Scientist: The target is Ycf54 from Cyanidiaceae: MTIRYYYVLASRDFLLHQEAVEEILRERSQYYLAKSLKKDFALLDAEDFKDYLPTHLAPLNQFMLIVSTDATWIDWLKLRLQYVYKSYFDTDQPILKPKHKSYPI

The starting minibinder is: NPESEKERLMRLIEQEAKGLAAAMKAADADEDEEEQLSAIRKIVEAAKEEEDAEDLIPLLFAMLRELMRKLQEQQ

Folding the sequences together gives this model.
């Protein structure tokens, strides 16, 4: 089964240190917790997903991504953050599993 | 020969990167900042050949401004 993941990509410094990013992710996490839903989003190192990302973005060690299966929410992120790269990839390997390293949110 | 908006913005990014390189040298920037600028310049060069380069322009400007801000805070 193919899963489409939507994402925004930006510098590590921006995604880890902008207060607005932390607030947005915390609010999204609280929304899922309040509804007893499993999170469909994560903050990830881009280098761990190089097979899915455009080759012209190498080197990837400068970047992180926020991924989700919710296209509408990722569209909102692009509008709120403005200065990020937005795209998607398709895979049959679920990436939102506990074994994938993700940052606490 | 009129220049496209994409070509103009990419040239502006290159100008800003050049100015940042000079400022970083004058301020004795550390290796992490030099590596970040090098990565930006590589992406700019690779993106010139891509149809979707325009989608990267906001990201690249933001990264340059982040580096400039960090450099100014060190002074």
């Amino acid at each position: 089964m193919t899963i489409r993941y939507y994402y925004v990509l930006a510098s590590r410094d921006f995604l880890l240190h902008q207060e607005a990013v932390e607030e947005i992710l915390r609010e999204r996490s609280q929304y899922y917790l309040a509804k007893s839903l499993k999170k469909d989003f994560a903050l990830l190192d881009a280098e761990d997903f190089k097979d899915y990302l455009p080759t012209h973005l190498a080197p990837l060690n400068q970047f992180m991504l926020i991924v989700s299966t919710d296209a509408t929410w990722i569209d909102w992120l692009k509008l709120r953050l403005q200065y990020v790269y937005k795209s998607y990839f398709d895979t049959d390997q679920p990436i939102l599993k506990p074994k994938h390293k993700s940052y606490p949110i | 020969n009129p220049e496209s908006e994409k070509e103009r913005l990419m040239r502006l990014i290159e100008q800003e990167a050049k100015g940042l390189a000079a400022a970083m040298k004058a301020a004795d920037a550390d290796e992490d900042e030099e590596e970040q600028l090098s990565a930006i310049r590589k992406i700019v060069e690779a993106a010139k050949e891509e149809e979707d380069a325009e989608d990267l322009i906001p990201l690249l400007f933001a990264m340059l401004r982040e580096l400039m801000r960090k450099l100014q805070e060190q002074q």

Where do they meet?

Colleague: The binder's second and third helices cover the target's strand residues Ala10, Phe63 and Tyr85, bordered by Asp13, His56, Leu57 and Tyr83. Every structure and outcome here is computed, not measured.

Scientist: The binder's Ala39, in the second helix, touches target Pro59 and Gln62. Is the A39Q mutant predicted to bind less or more avidly?

Colleague: Less avidly. Glutamine keeps Pro59 and hydrogen-bonds to target Asn61, but leaves Gln62. It may fit awkwardly in this arrangement.

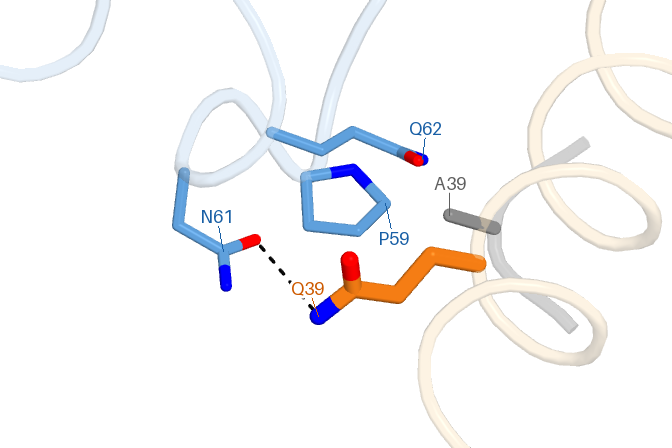
A39Q near target Pro59, Asn61 and Gln62, with the old side chain gray, the new one orange and the target's residues blue. In every panel, a dashed line is a polar contact in that particular model; some don't hold up in repeat predictions, and the text doesn't count them.

Scientist: Leu59, in the third helix, rests against target Ala10 and Phe63. How does L59I rate?

Colleague: It hurts the prediction badly, leaving no reliable placement. This hydrophobic spot probably needs leucine's shape, and isoleucine branches closer to the backbone.

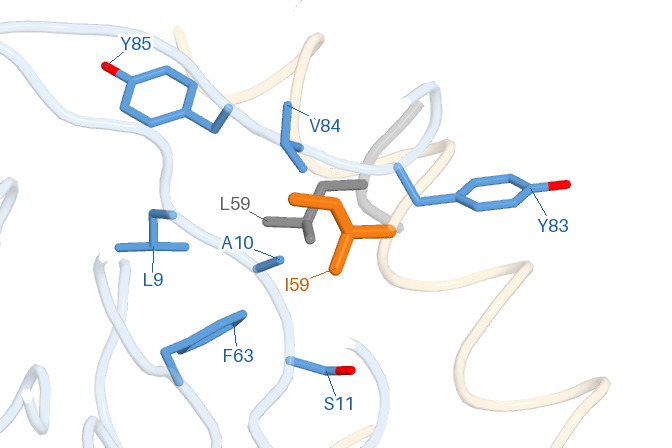
L59I near target Ala10, Phe63 and Tyr85.

Scientist: Neighboring Pro58 meets target Tyr83. Is predicted binding worse or better with P58W?

Colleague: Worse. Tryptophan only grazes Tyr83, and the binder loses contacts with target Tyr85 and Ser11. The ring may be too bulky.

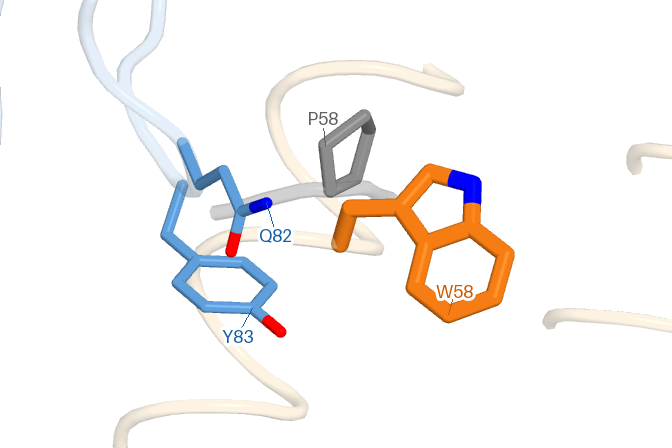
P58W beside target Gln82 and Tyr83.

Scientist: Leu56 lies against target Leu57 and Tyr85. Would L56F hurt?

Colleague: Yes, it's predicted to. Phenylalanine keeps both and adds target His56, so the contacts don't explain the loss.

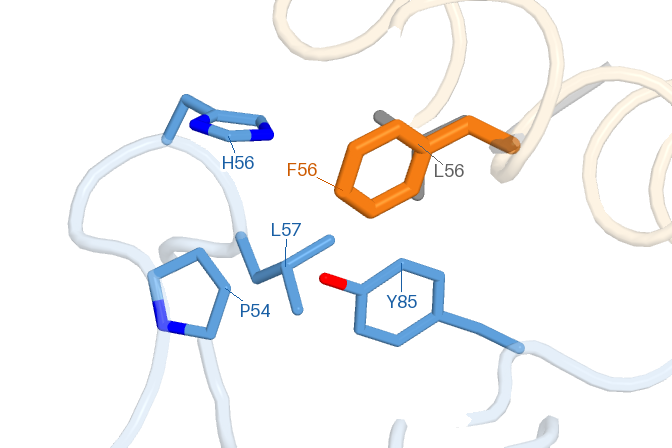
L56F near target His56, Leu57 and Tyr85.

Scientist: Asp55, early in the third helix, touches target Tyr85. What is expected of D55G?

Colleague: Less avid binding. Glycine just brushes target Val84 and Tyr85, and binder Glu66 loses its hydrogen bond to Ser11. Losing the side chain probably removes support here.

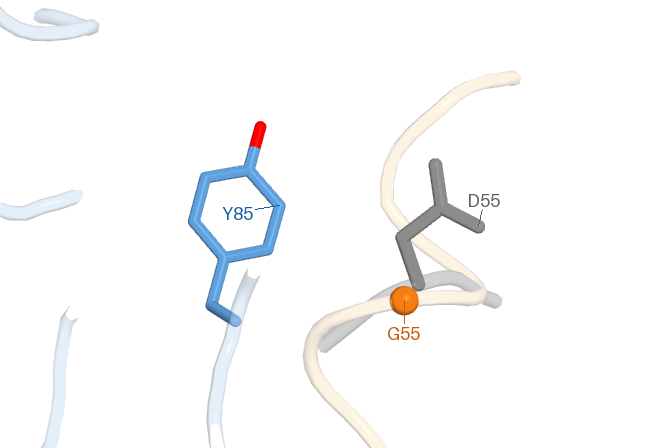
D55G beside target Tyr85.

Scientist: Adjacent Glu54 has no lasting target partner. Does E54S help or hurt?

Colleague: It's predicted to hurt. Serine has no partner either, and binder Lys42 gains target Pro59. The contacts offer no explanation.

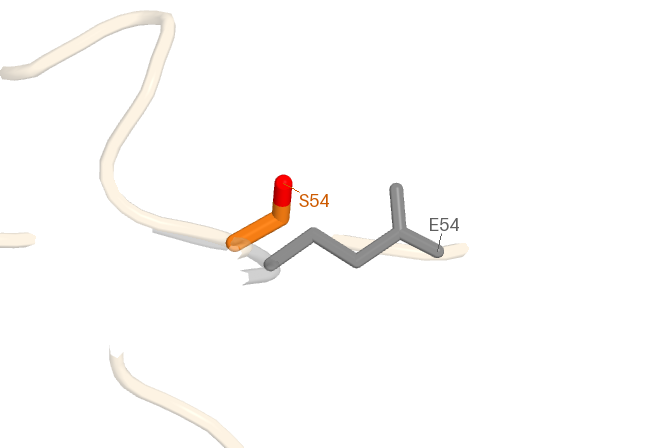
E54S, with no target residue close enough to draw.

Scientist: In the binder's loop, Glu50 touches target His56, while Asp52 skims His56 and Tyr85. How does E50D+D52E fare?

Colleague: Worse in the prediction, with no dependable docking. Both charges remain, so side-chain length may matter, at either position.

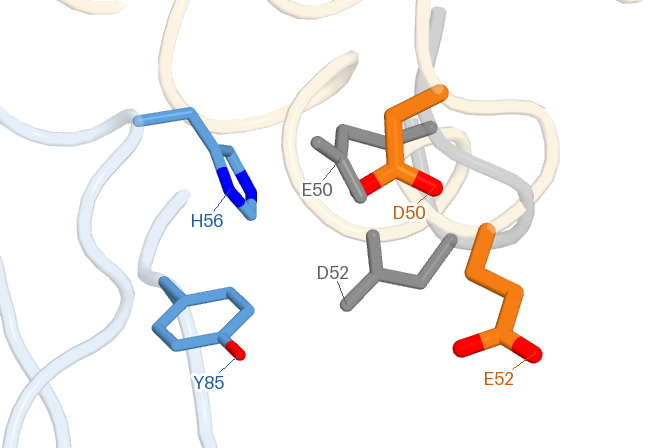
E50D+D52E near target His56 and Tyr85.

Scientist: Would E50Q alone, at that His56 contact, hurt binding?

Colleague: No real effect is predicted. Glutamine still touches His56, suggesting the charge is dispensable.

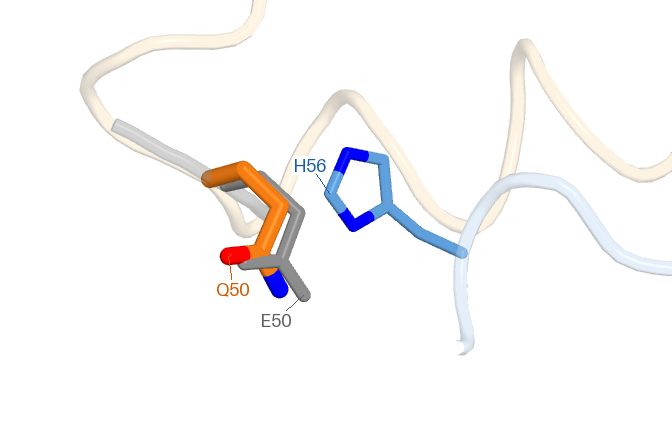
E50Q beside target His56.

Scientist: And D52Q, where aspartate skims target His56 and Tyr85: less or more avid?

Colleague: Less, by prediction. Glutamine loses those light contacts, though the binder gains others with target Asp13 and Pro59. The short aspartate may suit the loop's shape.

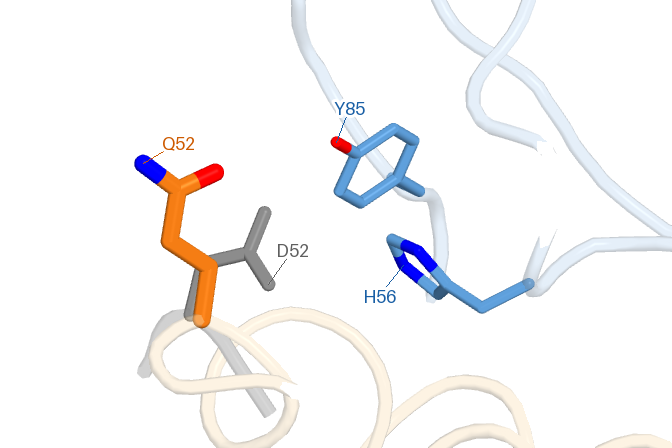
D52Q near target His56 and Tyr85.

Scientist: Leu59 covers target Ala10 and Phe63, and Ala62, a turn along, touches Tyr83. How do you rate L59A+A62G?

Colleague: It hurts greatly in the prediction, and the placement becomes uncertain. Trimming leucine could leave a hydrophobic gap, but this mutant can't separate the changes.

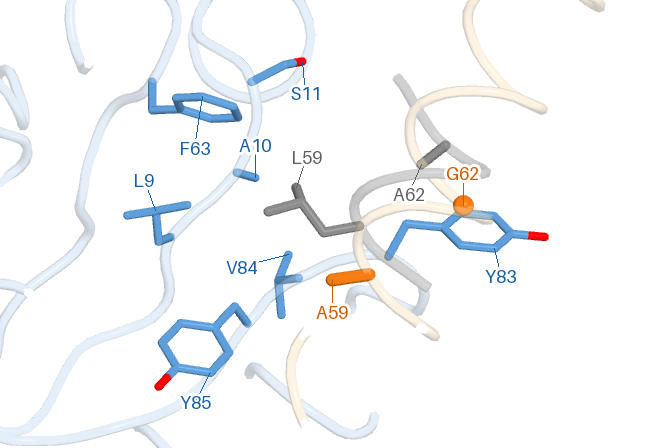
L59A+A62G near target Ala10, Phe63 and Tyr83.

Scientist: Further along, Glu66 hydrogen-bonds to target Ser11, and Lys70 forms a salt bridge with Asp13. Worse or better with E66D+K70L?

Colleague: Far worse, as modelled, with no trustworthy arrangement. Aspartate has less reach and leucine cannot form a salt bridge; either could be responsible.

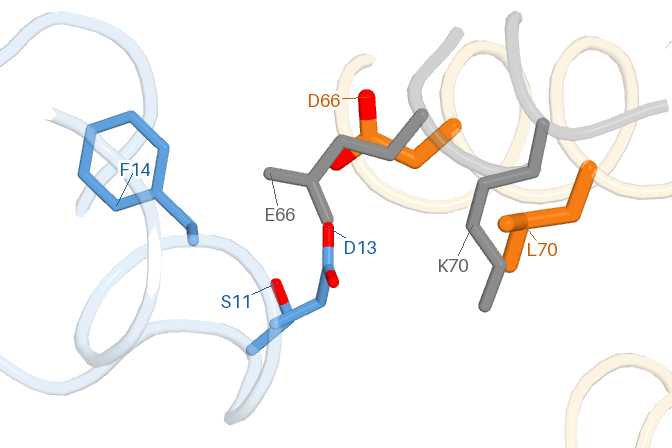
E66D+K70L near target Ser11, Asp13 and Phe14.

Scientist: Would A62G alone, removing the methyl against target Tyr83, hurt?

Colleague: No, it's predicted to help, and this becomes the best design so far. Glycine grazes target Phe14 and Tyr83. Binder Leu59 gains target Leu9, and Gln36 hydrogen-bonds to Asp13, although binder Asp32 nears that like charge. Contacts with target His56, Leu57 and Pro59 are lost. The helix may settle differently without the methyl. This also points to L59A in the earlier pair's loss.

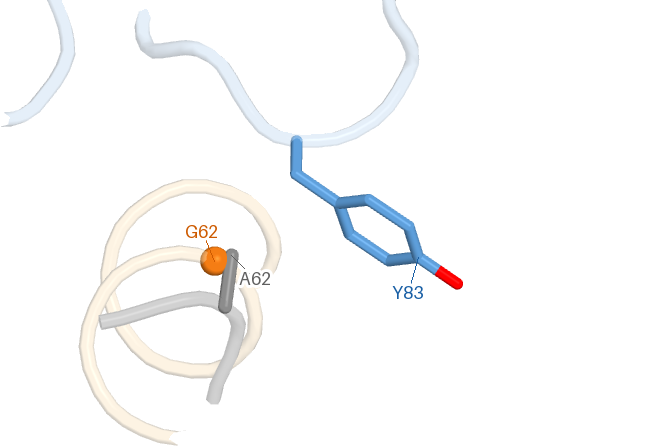
A62G beside target Tyr83.

Scientist: With Gly62 kept, Ala39 only brushes target Gln62, and third-helix Arg65 lies against Tyr83. Is A39Q+R65M expected to bind less or more avidly?

Colleague: More avidly, so both changes stay. Gln39 hydrogen-bonds to target Gln62 and the backbone of Leu57 and Pro59, and touches Phe63. Met65 keeps Tyr83, and binder Lys42 bonds to target Ala58's backbone. A39Q hurt earlier, so either its new surroundings suit it or methionine supplies the gain.

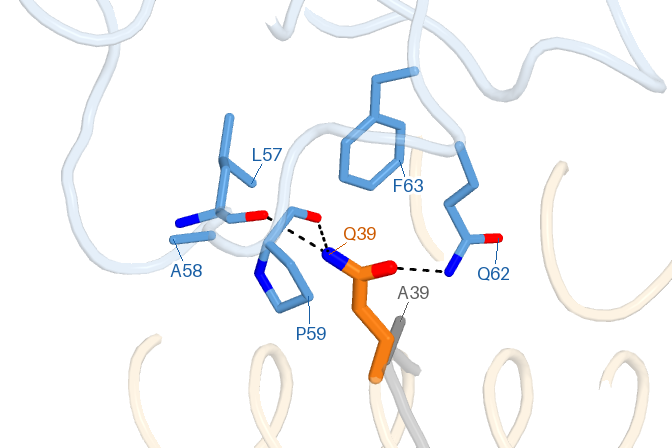
A39Q near target Leu57, Pro59, Gln62 and Phe63.

Scientist: Pro58 still meets target Tyr83. Does P58A help or hurt?

Colleague: It's predicted to help, and it's carried forward. Alanine keeps Tyr83, while binder Asp55 gains a salt bridge with target Lys78 and touches Lys86, hydrogen-bonding to its backbone. Alanine may relax the helix without tryptophan's bulk.

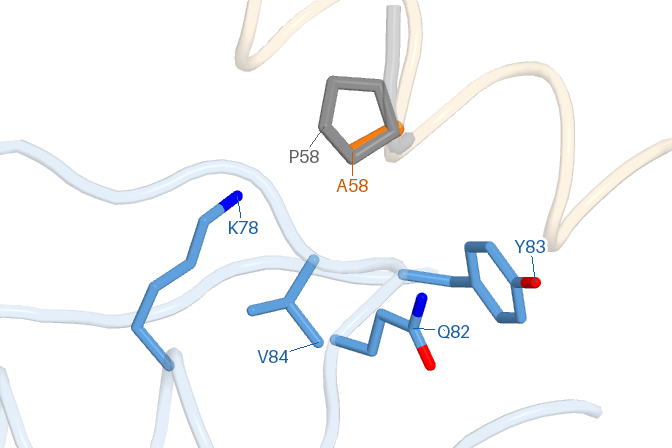
P58A near target Lys78 and Tyr83.

Scientist: Asp55 now engages target Lys78, Tyr85 and Lys86. Is binding worse or better with D55S?

Colleague: Neither; the prediction is about level, so aspartate stays. Serine keeps Tyr85 and the Lys86 backbone bond, suggesting the salt bridge is optional. Binder Glu66 also loses a bond to target His17.

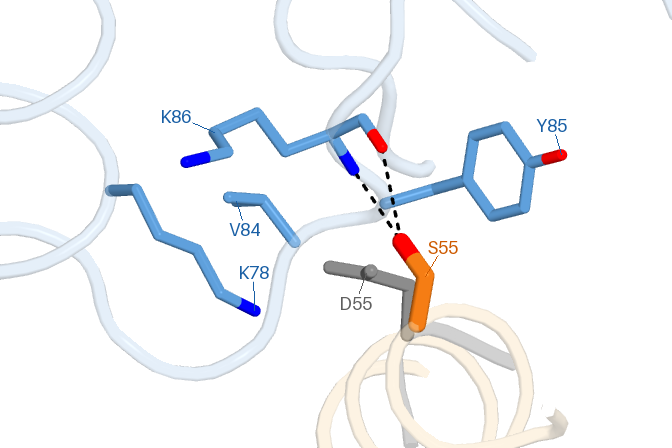
D55S near target Lys78, Tyr85 and Lys86.

Scientist: Second-helix Gln36 bonds to target Asp13 and touches Gln62, while Leu56 meets His56 and Tyr85. Would Q36R+L56I hurt?

Colleague: Yes, it's expected to. Yet arginine forms a salt bridge with Asp13 and bonds to Gln62, isoleucine keeps both partners, and binder Asp32's like-charge encounter disappears. The contacts explain nothing here, and neither change is isolated.

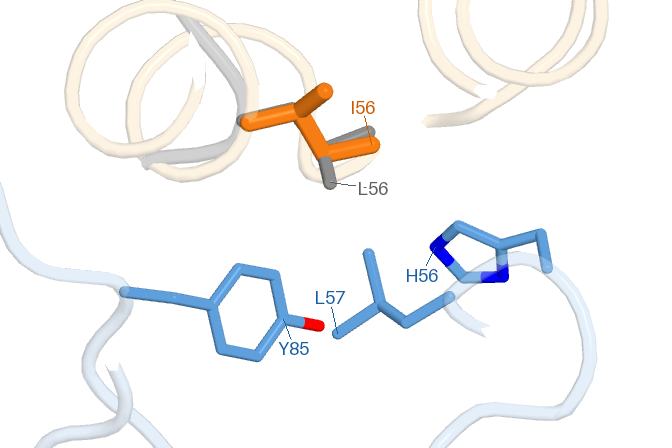
L56I near target His56, Leu57 and Tyr85.

Scientist: Second-helix Glu33 has no regular partner, and Asp55 holds target Lys78, Tyr85 and Lys86. How avidly should E33M+D55S bind?

Colleague: About as avidly as the best design so far, by prediction. Methionine finds no partner, and serine again keeps Tyr85 and the backbone bond. Binder Gln39 gains contact with target Gln62, while Arg69 loses its bond to His17.

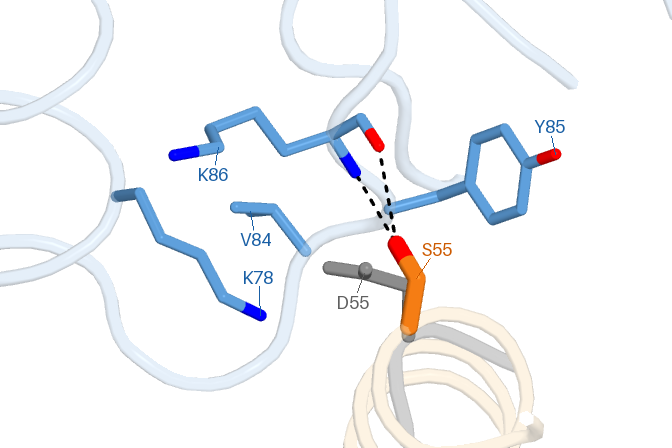
D55S near target Lys78, Val84, Tyr85 and Lys86.

Scientist: And E33M alone, at that partnerless position: helps, hurts or neutral?

Colleague: Neutral in the prediction, so it isn't kept. Methionine stays off the target, and binder Asp32 moves away from target Asp13 without evident benefit.

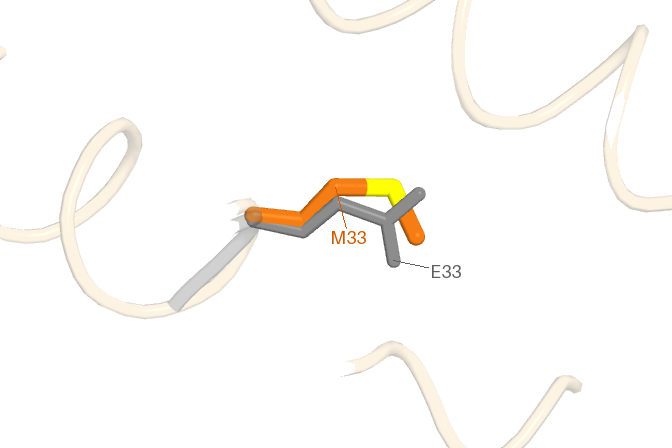
E33M, with no target residue near enough to draw.

Scientist: Which design is best overall?

Colleague: The one with A39Q+P58A+A62G+R65M, predicted to bind far better than the start, with a confidently modelled interface: NPESEKERLMRLIEQEAKGLAAAMKAADADEDEEEQLSQIRKIVEAAKEEEDAEDLIALLFGMLMELMRKLQEQQ

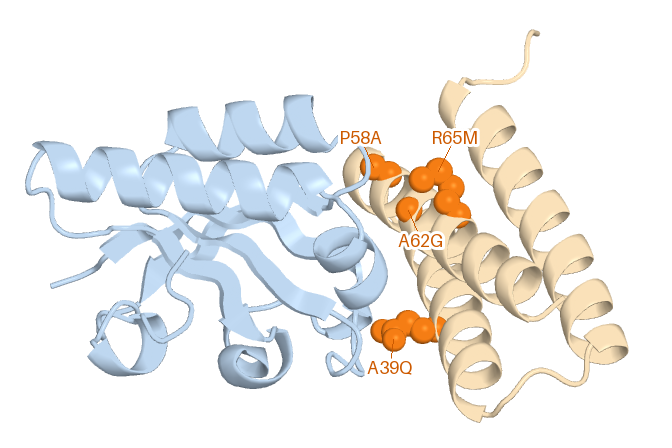
The final complex, with the target pale blue, the binder pale orange and side chains that differ from the start as orange spheres.

Scientist: What does this target want from a binder?

Colleague: The predictions favor leucine at binder position 59, against target Leu9, Ala10, Phe63 and Tyr85, with Ile43 and Met63 also covering Phe63 and Leu56 meeting His56 and Tyr85. Beside target Tyr83, they favor small residues: alanine at 58 and glycine at 62. Gln39, bonding to the target's backbone, and Met65, against Tyr83, are supported only as a pair.

Around the rim, they favor keeping binder Glu66 and Lys70 near target His17 and Asp13, aspartate or serine at 55, and Asp52 and Glu54 unchanged. They argue against isoleucine or alanine at 59, large rings at 56 or 58, and glycine at 55. An extra contact or salt bridge alone doesn't ensure better predicted binding.